Reading a nanobody interface on ribonuclease P protein component 4

The target is ribonuclease P protein component 4 from an Altiarchaeales archaeon, possibly a single domain of it: MVSRRRKRKDILKEEQRKIAKERIEILMKLAEMECKRGNLEIANDLVKLARRIGMKLNVKIPKEFKRRICRKCYSYLYPGISCRVRINSNEKRVEIKCFNCGYRNYYGYGREIKERRRAKFISKSLK

The starting binder is a nanobody of 124 residues: QVQLVESGGGSVQAGGSLRLSCAASGSISDFDAVAWFRQAPGKGREGVAVIEDGTIYADAVKGRFTISQDNAKNTLYLQMNSLKPEDTAMYYCAAVLVKLPRSLAFYAMFYNYWGQGTQVTVSS

In silico complex, binder last:
Amino acid sequence: MVSRRRKRKDILKEEQRKIAKERIEILMKLAEMECKRGNLEIANDLVKLARRIGMKLNVKIPKEFKRRICRKCYSYLYPGISCRVRINSNEKRVEIKCFNCGYRNYYGYGREIKERRRAKFISKSLK
Amino acid sequence: QVQLVESGGGSVQAGGSLRLSCAASGSISDFDAVAWFRQAPGKGREGVAVIEDGTIYADAVKGRFTISQDNAKNTLYLQMNSLKPEDTAMYYCAAVLVKLPRSLAFYAMFYNYWGQGTQVTVSS
Repeated sequence: MVSRRRKRKDILKEEQRKIAKERIEILMKLAEMECKRGNLEIANDLVKLARRIGMKLNVKIPKEFKRRICRKCYSYLYPGISCRVRINSNEKRVEIKCFNCGYRNYYGYGREIKERRRAKFISKSLK
Repeated sequence: QVQLVESGGGSVQAGGSLRLSCAASGSISDFDAVAWFRQAPGKGREGVAVIEDGTIYADAVKGRFTISQDNAKNTLYLQMNSLKPEDTAMYYCAAVLVKLPRSLAFYAMFYNYWGQGTQVTVSS
């Protein structure tokens, strides 16, 4: 039956996508570690690889890493090392300026963003 | 499902030469990167040479080793000249179906397909 064969093929694709998601998570964690060590070129290349795997297997990079990737040049963003974070209270948004390309990544305020804003304040205060 | 099988290893005196071969069961040209790695006892796998958009060599083997690929024969080669005792290791063929950034090309963790290895022993 064609429908049963297509269902088994869909199950195999789902497993491949799960593996790809796990690999992407590992790569993004490695990128953070390398960025903190000062190895910015390696960190950026790890992001590049994560994006290539995601594009090849049609898997999105998880939302928790979205603000860690420059929208223009795809550099790994770590406040105080590879980017600057500023809060614009008048416009109710967060600005993340990439040090590699100068692009300003904007994100709005939200309940989910509230804790990231606090983490950025702590990081900014330490530098 | 691609399989990789190395051959051509053996024992040789320092200064000698060996040619390693890696036969692929599928089309070797479908891989985005193909490479040779080596592992000495008690050490991790280290990259030796990589073919991607061009060739990349570890500093320790530049000028002595040559990586090449014959797509018609589905075979990857490593010509090893001026062999030294420190070249003694198990040599592995590796490949991956994603283009690797250059800074990552020598890290074994990014290769998905591996041969079983062929031993190269270089005596003084």

The site is a helical surface where the target's hydrophobic L27, L30, L46, L49 and I53 lie among charged residues such as D45, K48, R52 and K56. The nanobody meets it mostly through CDR3, its third binding loop. Residues are numbered sequentially along each chain, not by an antibody scheme. All structures and changes in binding described here are computed, and none has been checked by measurement. Each candidate is built from the incumbent, the best design so far, and compared with it.

The first candidate carries V34T in CDR1 and F106L in CDR3, where neither original residue has a steady contact with the target. It outperforms the starting design in silico and becomes the incumbent. The new residues make no steady contact either, so the interface does not explain the gain. An effect on loop shape is possible, from either substitution or both.

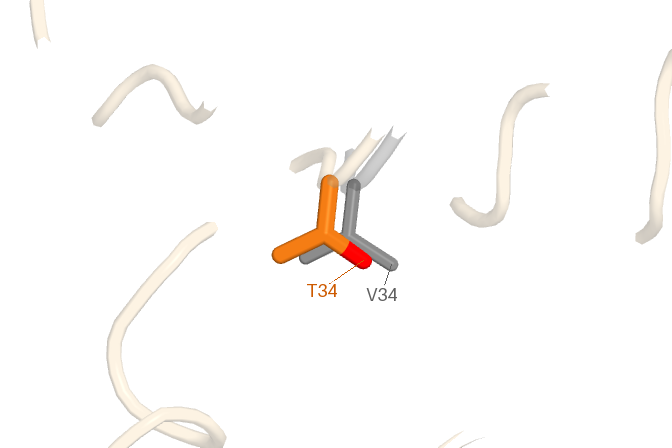
V34T is shown with no target residue near enough to draw; in close-ups the old side chain is gray, the new one orange and target residues blue. Here and below, any dashes link polar atoms that lie close in one sampled model; the text follows the consensus of the predictions, so the two can differ.

The next candidate combines V98H, S103R and L104I in CDR3. Binder V98 rests against target L49, R52 and I53, S103 hydrogen-bonds to D45, and L104 lies against D45, L46 and L49. The combination is predicted to be very harmful and is dropped. The model no longer places the binder reliably, so there are no new contacts to read. Arginine might seem a natural partner for D45, but it is far longer than serine, and the other substitutions reshape side chains that fit a hydrophobic surface. Any of the three could be responsible.

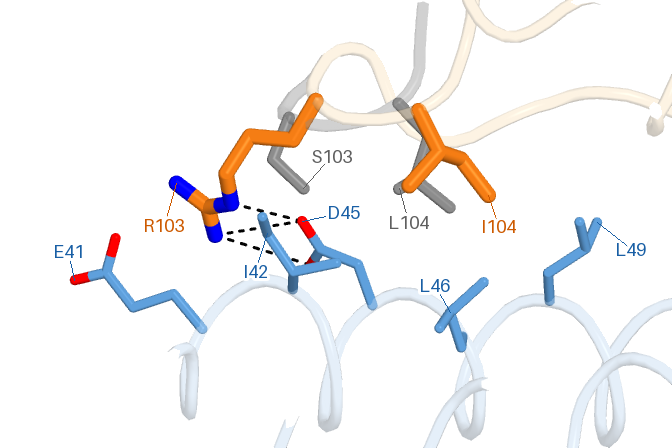
L104I and S103R are shown with target E41, I42, D45, L46 and L49.

L97N and K99D alter two CDR3 residues that hydrogen-bond through the backbone: binder L97 to target K56, and K99 to R52, against which it also rests. Predicted affinity decreases, and the incumbent stays. All of those contacts survive, and D99 even adds a salt bridge with R52, so the contacts do not account for the loss. An added charge pair is no guarantee of improvement, though here the cost could lie with the polar replacement for L97.

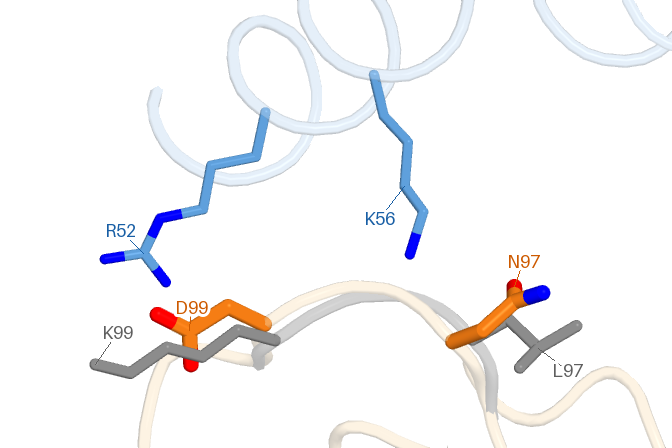
K99D and L97N are shown with target R52 and K56.

Another CDR3 candidate brings together V96D, K99E and M109L. Binder V96 has no steady target contact, K99 engages R52 as before, and M109 leans on target L30. This set is predicted to be helpful, and all three substitutions are carried forward.

D96 now forms a salt bridge with target R23, E99 keeps the backbone hydrogen bond to R52, and L109 only grazes L30. Elsewhere in the loop, F110 gains a backbone hydrogen bond to R23, N112 settles against the same arginine, and V98 trades contact with L49 for K56. Engaging R23 is a plausible source of the gain, as is a more negative loop facing a basic surface, but no substitution can be credited individually.

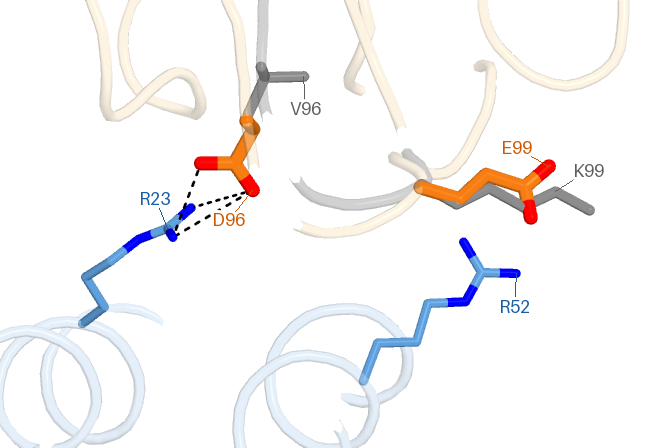
K99E and V96D are shown with target R23 and R52.

N112Q lengthens the CDR3 side chain that now lies against target R23. Predicted affinity increases, making this candidate the incumbent. Q112 forms a hydrogen bond with R23. Glutamine carries the same amide as asparagine on a chain one carbon longer, and that extra reach probably lets it meet the arginine. Because the substitution comes alone, the gain can be assigned to it.

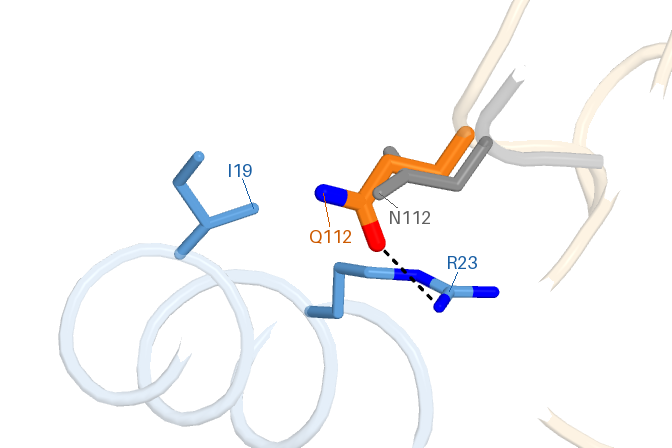
N112Q is shown with target I19 and R23.

D32E makes a similar extension in CDR1, where binder D32 forms a salt bridge with target K56. The substitution is predicted to be harmless but brings no benefit, so D32 is retained. E32 has no steady target contact. Losing the bridge at no clear cost suggests that it contributes little, as is common for charge pairs exposed to water.

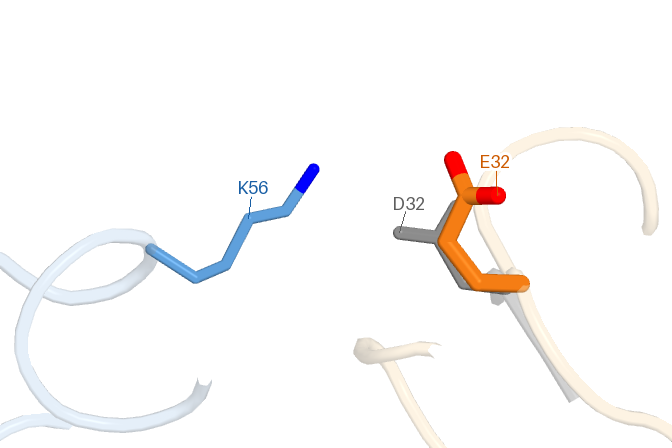
D32E is shown with target K56.

In CDR2, E52Q and I56Y replace binder residues that have no steady contact with the target. Predicted affinity is essentially unchanged, and neither is adopted. Q52 and Y56 also stay clear of the target, which probably explains why removing a charge and adding a ring matter so little.

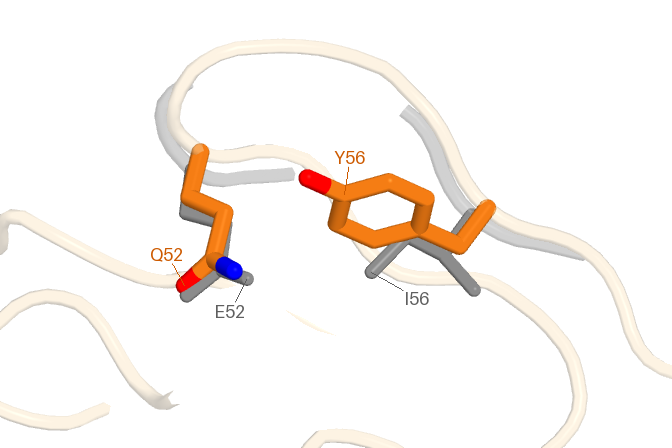
E52Q and I56Y are shown with no target residue near enough to draw.

L104N changes the CDR3 leucine that lies against target D45, L46 and L49. The candidate underperforms severely in silico and is set aside, with no dependable binding geometry to inspect. Asparagine is close to leucine in size, so polarity is the likely problem: an amide pressed against leucines gives up water without finding good partners. The earlier candidate containing L104I also fares badly, but its other substitutions leave open whether a different hydrophobic residue would serve.

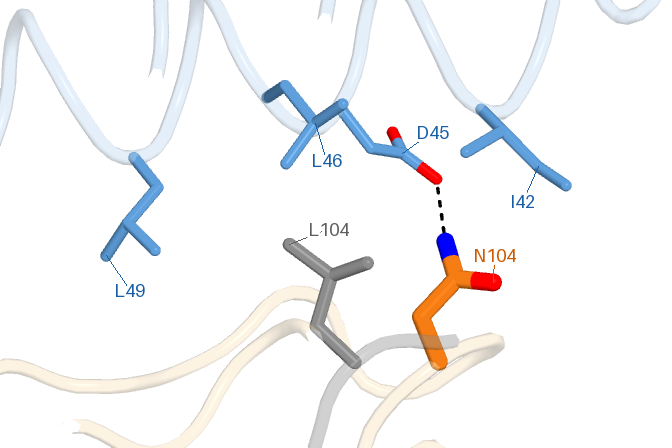
L104N is shown with target I42, D45, L46 and L49.

D30G in CDR1 comes together with D96T and L100D in CDR3. Binder D30 only brushes target K56, D96 holds the salt bridge with R23, and L100 covers L49. Predicted affinity decreases sharply, leaving the incumbent in place. The complex cannot be modelled with confidence. A carboxylate against hydrophobic L49 is a reasonable suspect, especially since earlier designs dock without the D96 bridge, but the three effects cannot be separated.

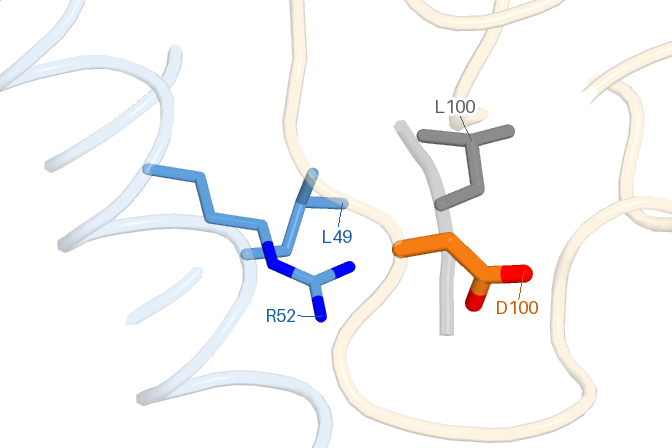
L100D is shown with target L49 and R52, with the variant laid onto the earlier design's pose.

The following candidate pairs D32W in CDR1 with P101A and Q112P in CDR3. Binder D32 bridges to target K56, P101 sits against D45, K48 and L49, and Q112 hydrogen-bonds to R23. Together they are predicted to be harmful and are not kept.

The binder shifts on the target. W32 finds no steady partner, A101 scarcely reaches L49, and P112 rests on I19. Binder D30 and L97 now touch target L12, and L97 gains a backbone hydrogen bond to Q16. Meanwhile V98 loses R52 and K56, and E99 loses its hydrogen bond to R52. The new contacts apparently fail to replace the old ones, and removing one proline while adding another may well reshape the loop.

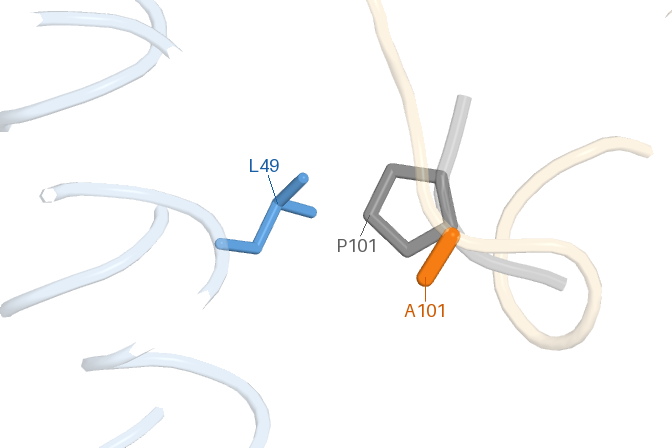
P101A is shown with target L49, with the old binder laid onto the new pose.

F110D replaces the CDR3 phenylalanine that nestles among target L27, L46 and L49 while its backbone hydrogen-bonds to R23. On its own, this substitution is predicted to be very harmful, and F110 stays. No convincing bound arrangement emerges. Aspartate could in principle make the same backbone bond, so the likely cause is the exchange of a large nonpolar ring for a small charge among leucines. Having an arginine nearby does not rescue it.

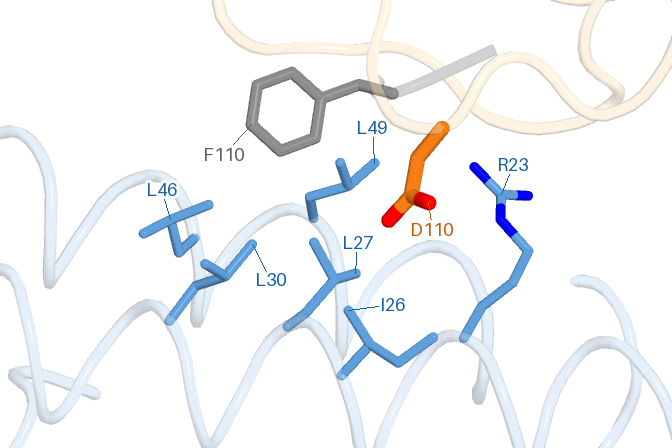
F110D is shown with target R23, I26, L27, L30, L46 and L49, with the variant laid onto the earlier design's pose.

D30S in CDR1 is combined with D96R and E99G in CDR3. Binder D30 lightly touches target K56, D96 pairs with R23, and E99 has its backbone hydrogen bond to R52. The candidate falls far short of the incumbent in silico and is discarded. Its placement is too uncertain to give contacts. Three negative charges disappear opposite a basic surface, R96 could repel R23, and glycine may loosen the loop, though none of these explanations is tested alone.

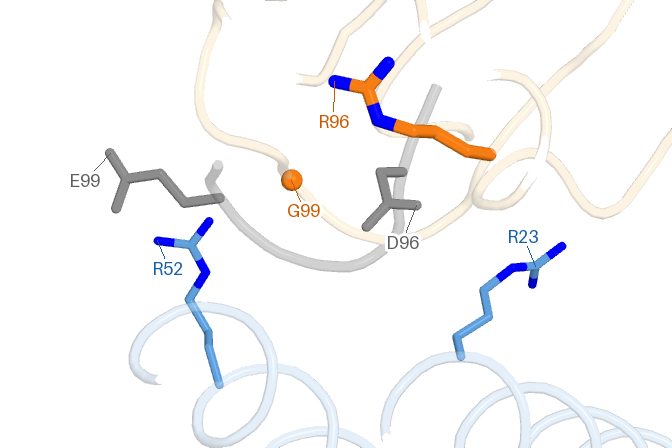
E99G and D96R are shown with target R23 and R52.

L97V and P101K both fall in CDR3. In the incumbent, binder L97 lies against target L57, and P101 against D45, K48 and L49. Predicted affinity decreases greatly, so both are rejected. The model finds no trustworthy position for the binder. Lysine would bring a positive charge near target K48 and R52 and remove the proline's constraint on the backbone, while the shorter valine might not reach L57. Either could contribute.

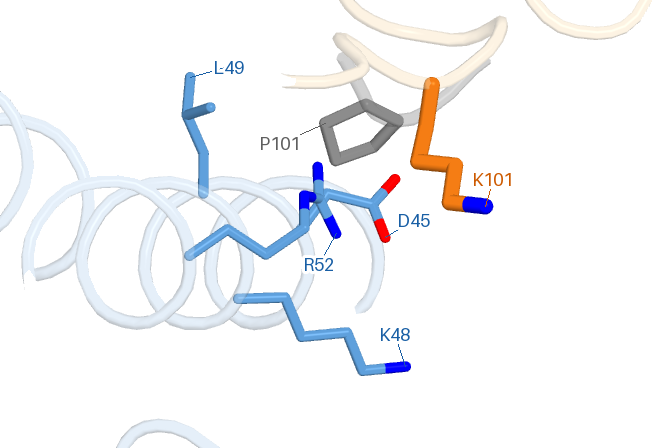
P101K is shown with target D45, K48, L49 and R52.

P101W alone changes that same proline, which fits against target D45, K48 and L49. This candidate underperforms by a wide margin in silico, and the proline is kept. Again the binding geometry is unresolved. Tryptophan offers ample nonpolar surface, so hydrophobicity seems insufficient here. The candidates with alanine and lysine at this position also lose ground, albeit with other substitutions, which is consistent with a need for proline's compact ring and restricted backbone.

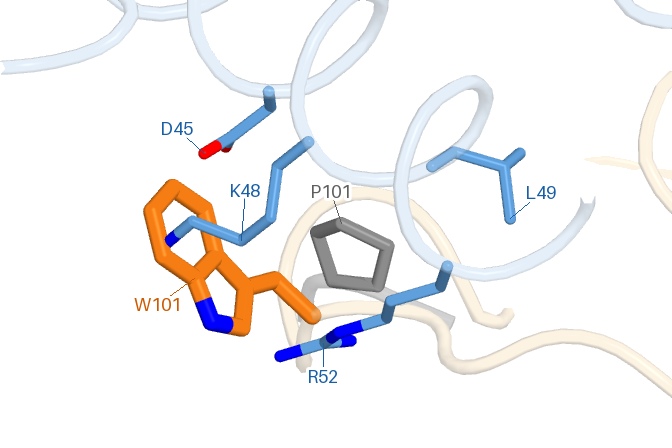
P101W is shown with target D45, K48, L49 and R52, with the variant laid onto the earlier design's pose.

L97E puts a charge in place of the CDR3 leucine that touches target L57. It is predicted to be harmful, and the incumbent stands. E97 makes a backbone hydrogen bond to K56 but no longer rests against L57. Nonpolar character probably matters at this position, a reading that also fits the earlier loss with L97N, although that substitution is not tested alone.

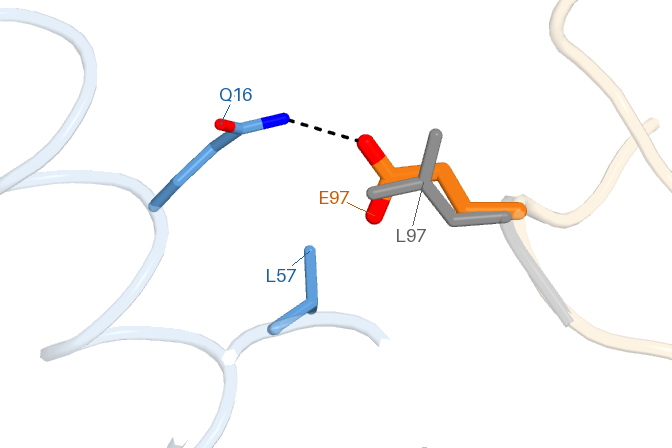
L97E is shown with target Q16 and L57.

The best design overall is the one reached with N112Q, carrying V34T, V96D, K99E, F106L, M109L and N112Q. It greatly outperforms the starting nanobody in silico, and its interface is modelled with confidence.

Its sequence is: QVQLVESGGGSVQAGGSLRLSCAASGSISDFDATAWFRQAPGKGREGVAVIEDGTIYADAVKGRFTISQDNAKNTLYLQMNSLKPEDTAMYYCAADLVELPRSLALYALFYQYWGQGTQVTVSS

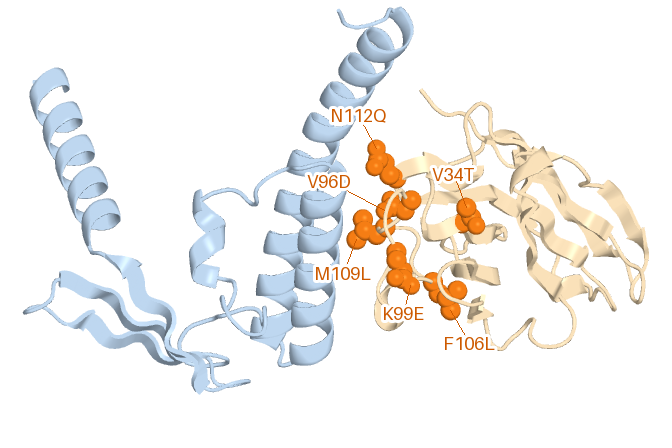
The whole final complex is shown with the target pale blue, the binder pale orange and the side chains that differ from the start as orange spheres.

The predictions favor a CDR3 that covers the target's leucine-rich patch with well-fitted nonpolar side chains. The clearest evidence is for binder F110 against target L27, L46 and L49, L104 against L46 and L49, and P101 against D45, K48 and L49, with L97 on L57 playing a smaller part. Binder V98 and L100 extend that surface and S103 hydrogen-bonds to D45, though these three are changed only in combination.

Around the patch, the predictions favor polar and acidic partners for the target's arginines: binder Q112 and D96 at R23, and E99 with its backbone bond to R52. Only the glutamine's benefit is isolated. The D32 bridge to target K56 appears dispensable, and the two CDR2 positions tried appear tolerant. The changes to avoid are polar or charged side chains in place of L97, L104 or F110, a bulky replacement for P101, and probably added positive charge facing this basic surface.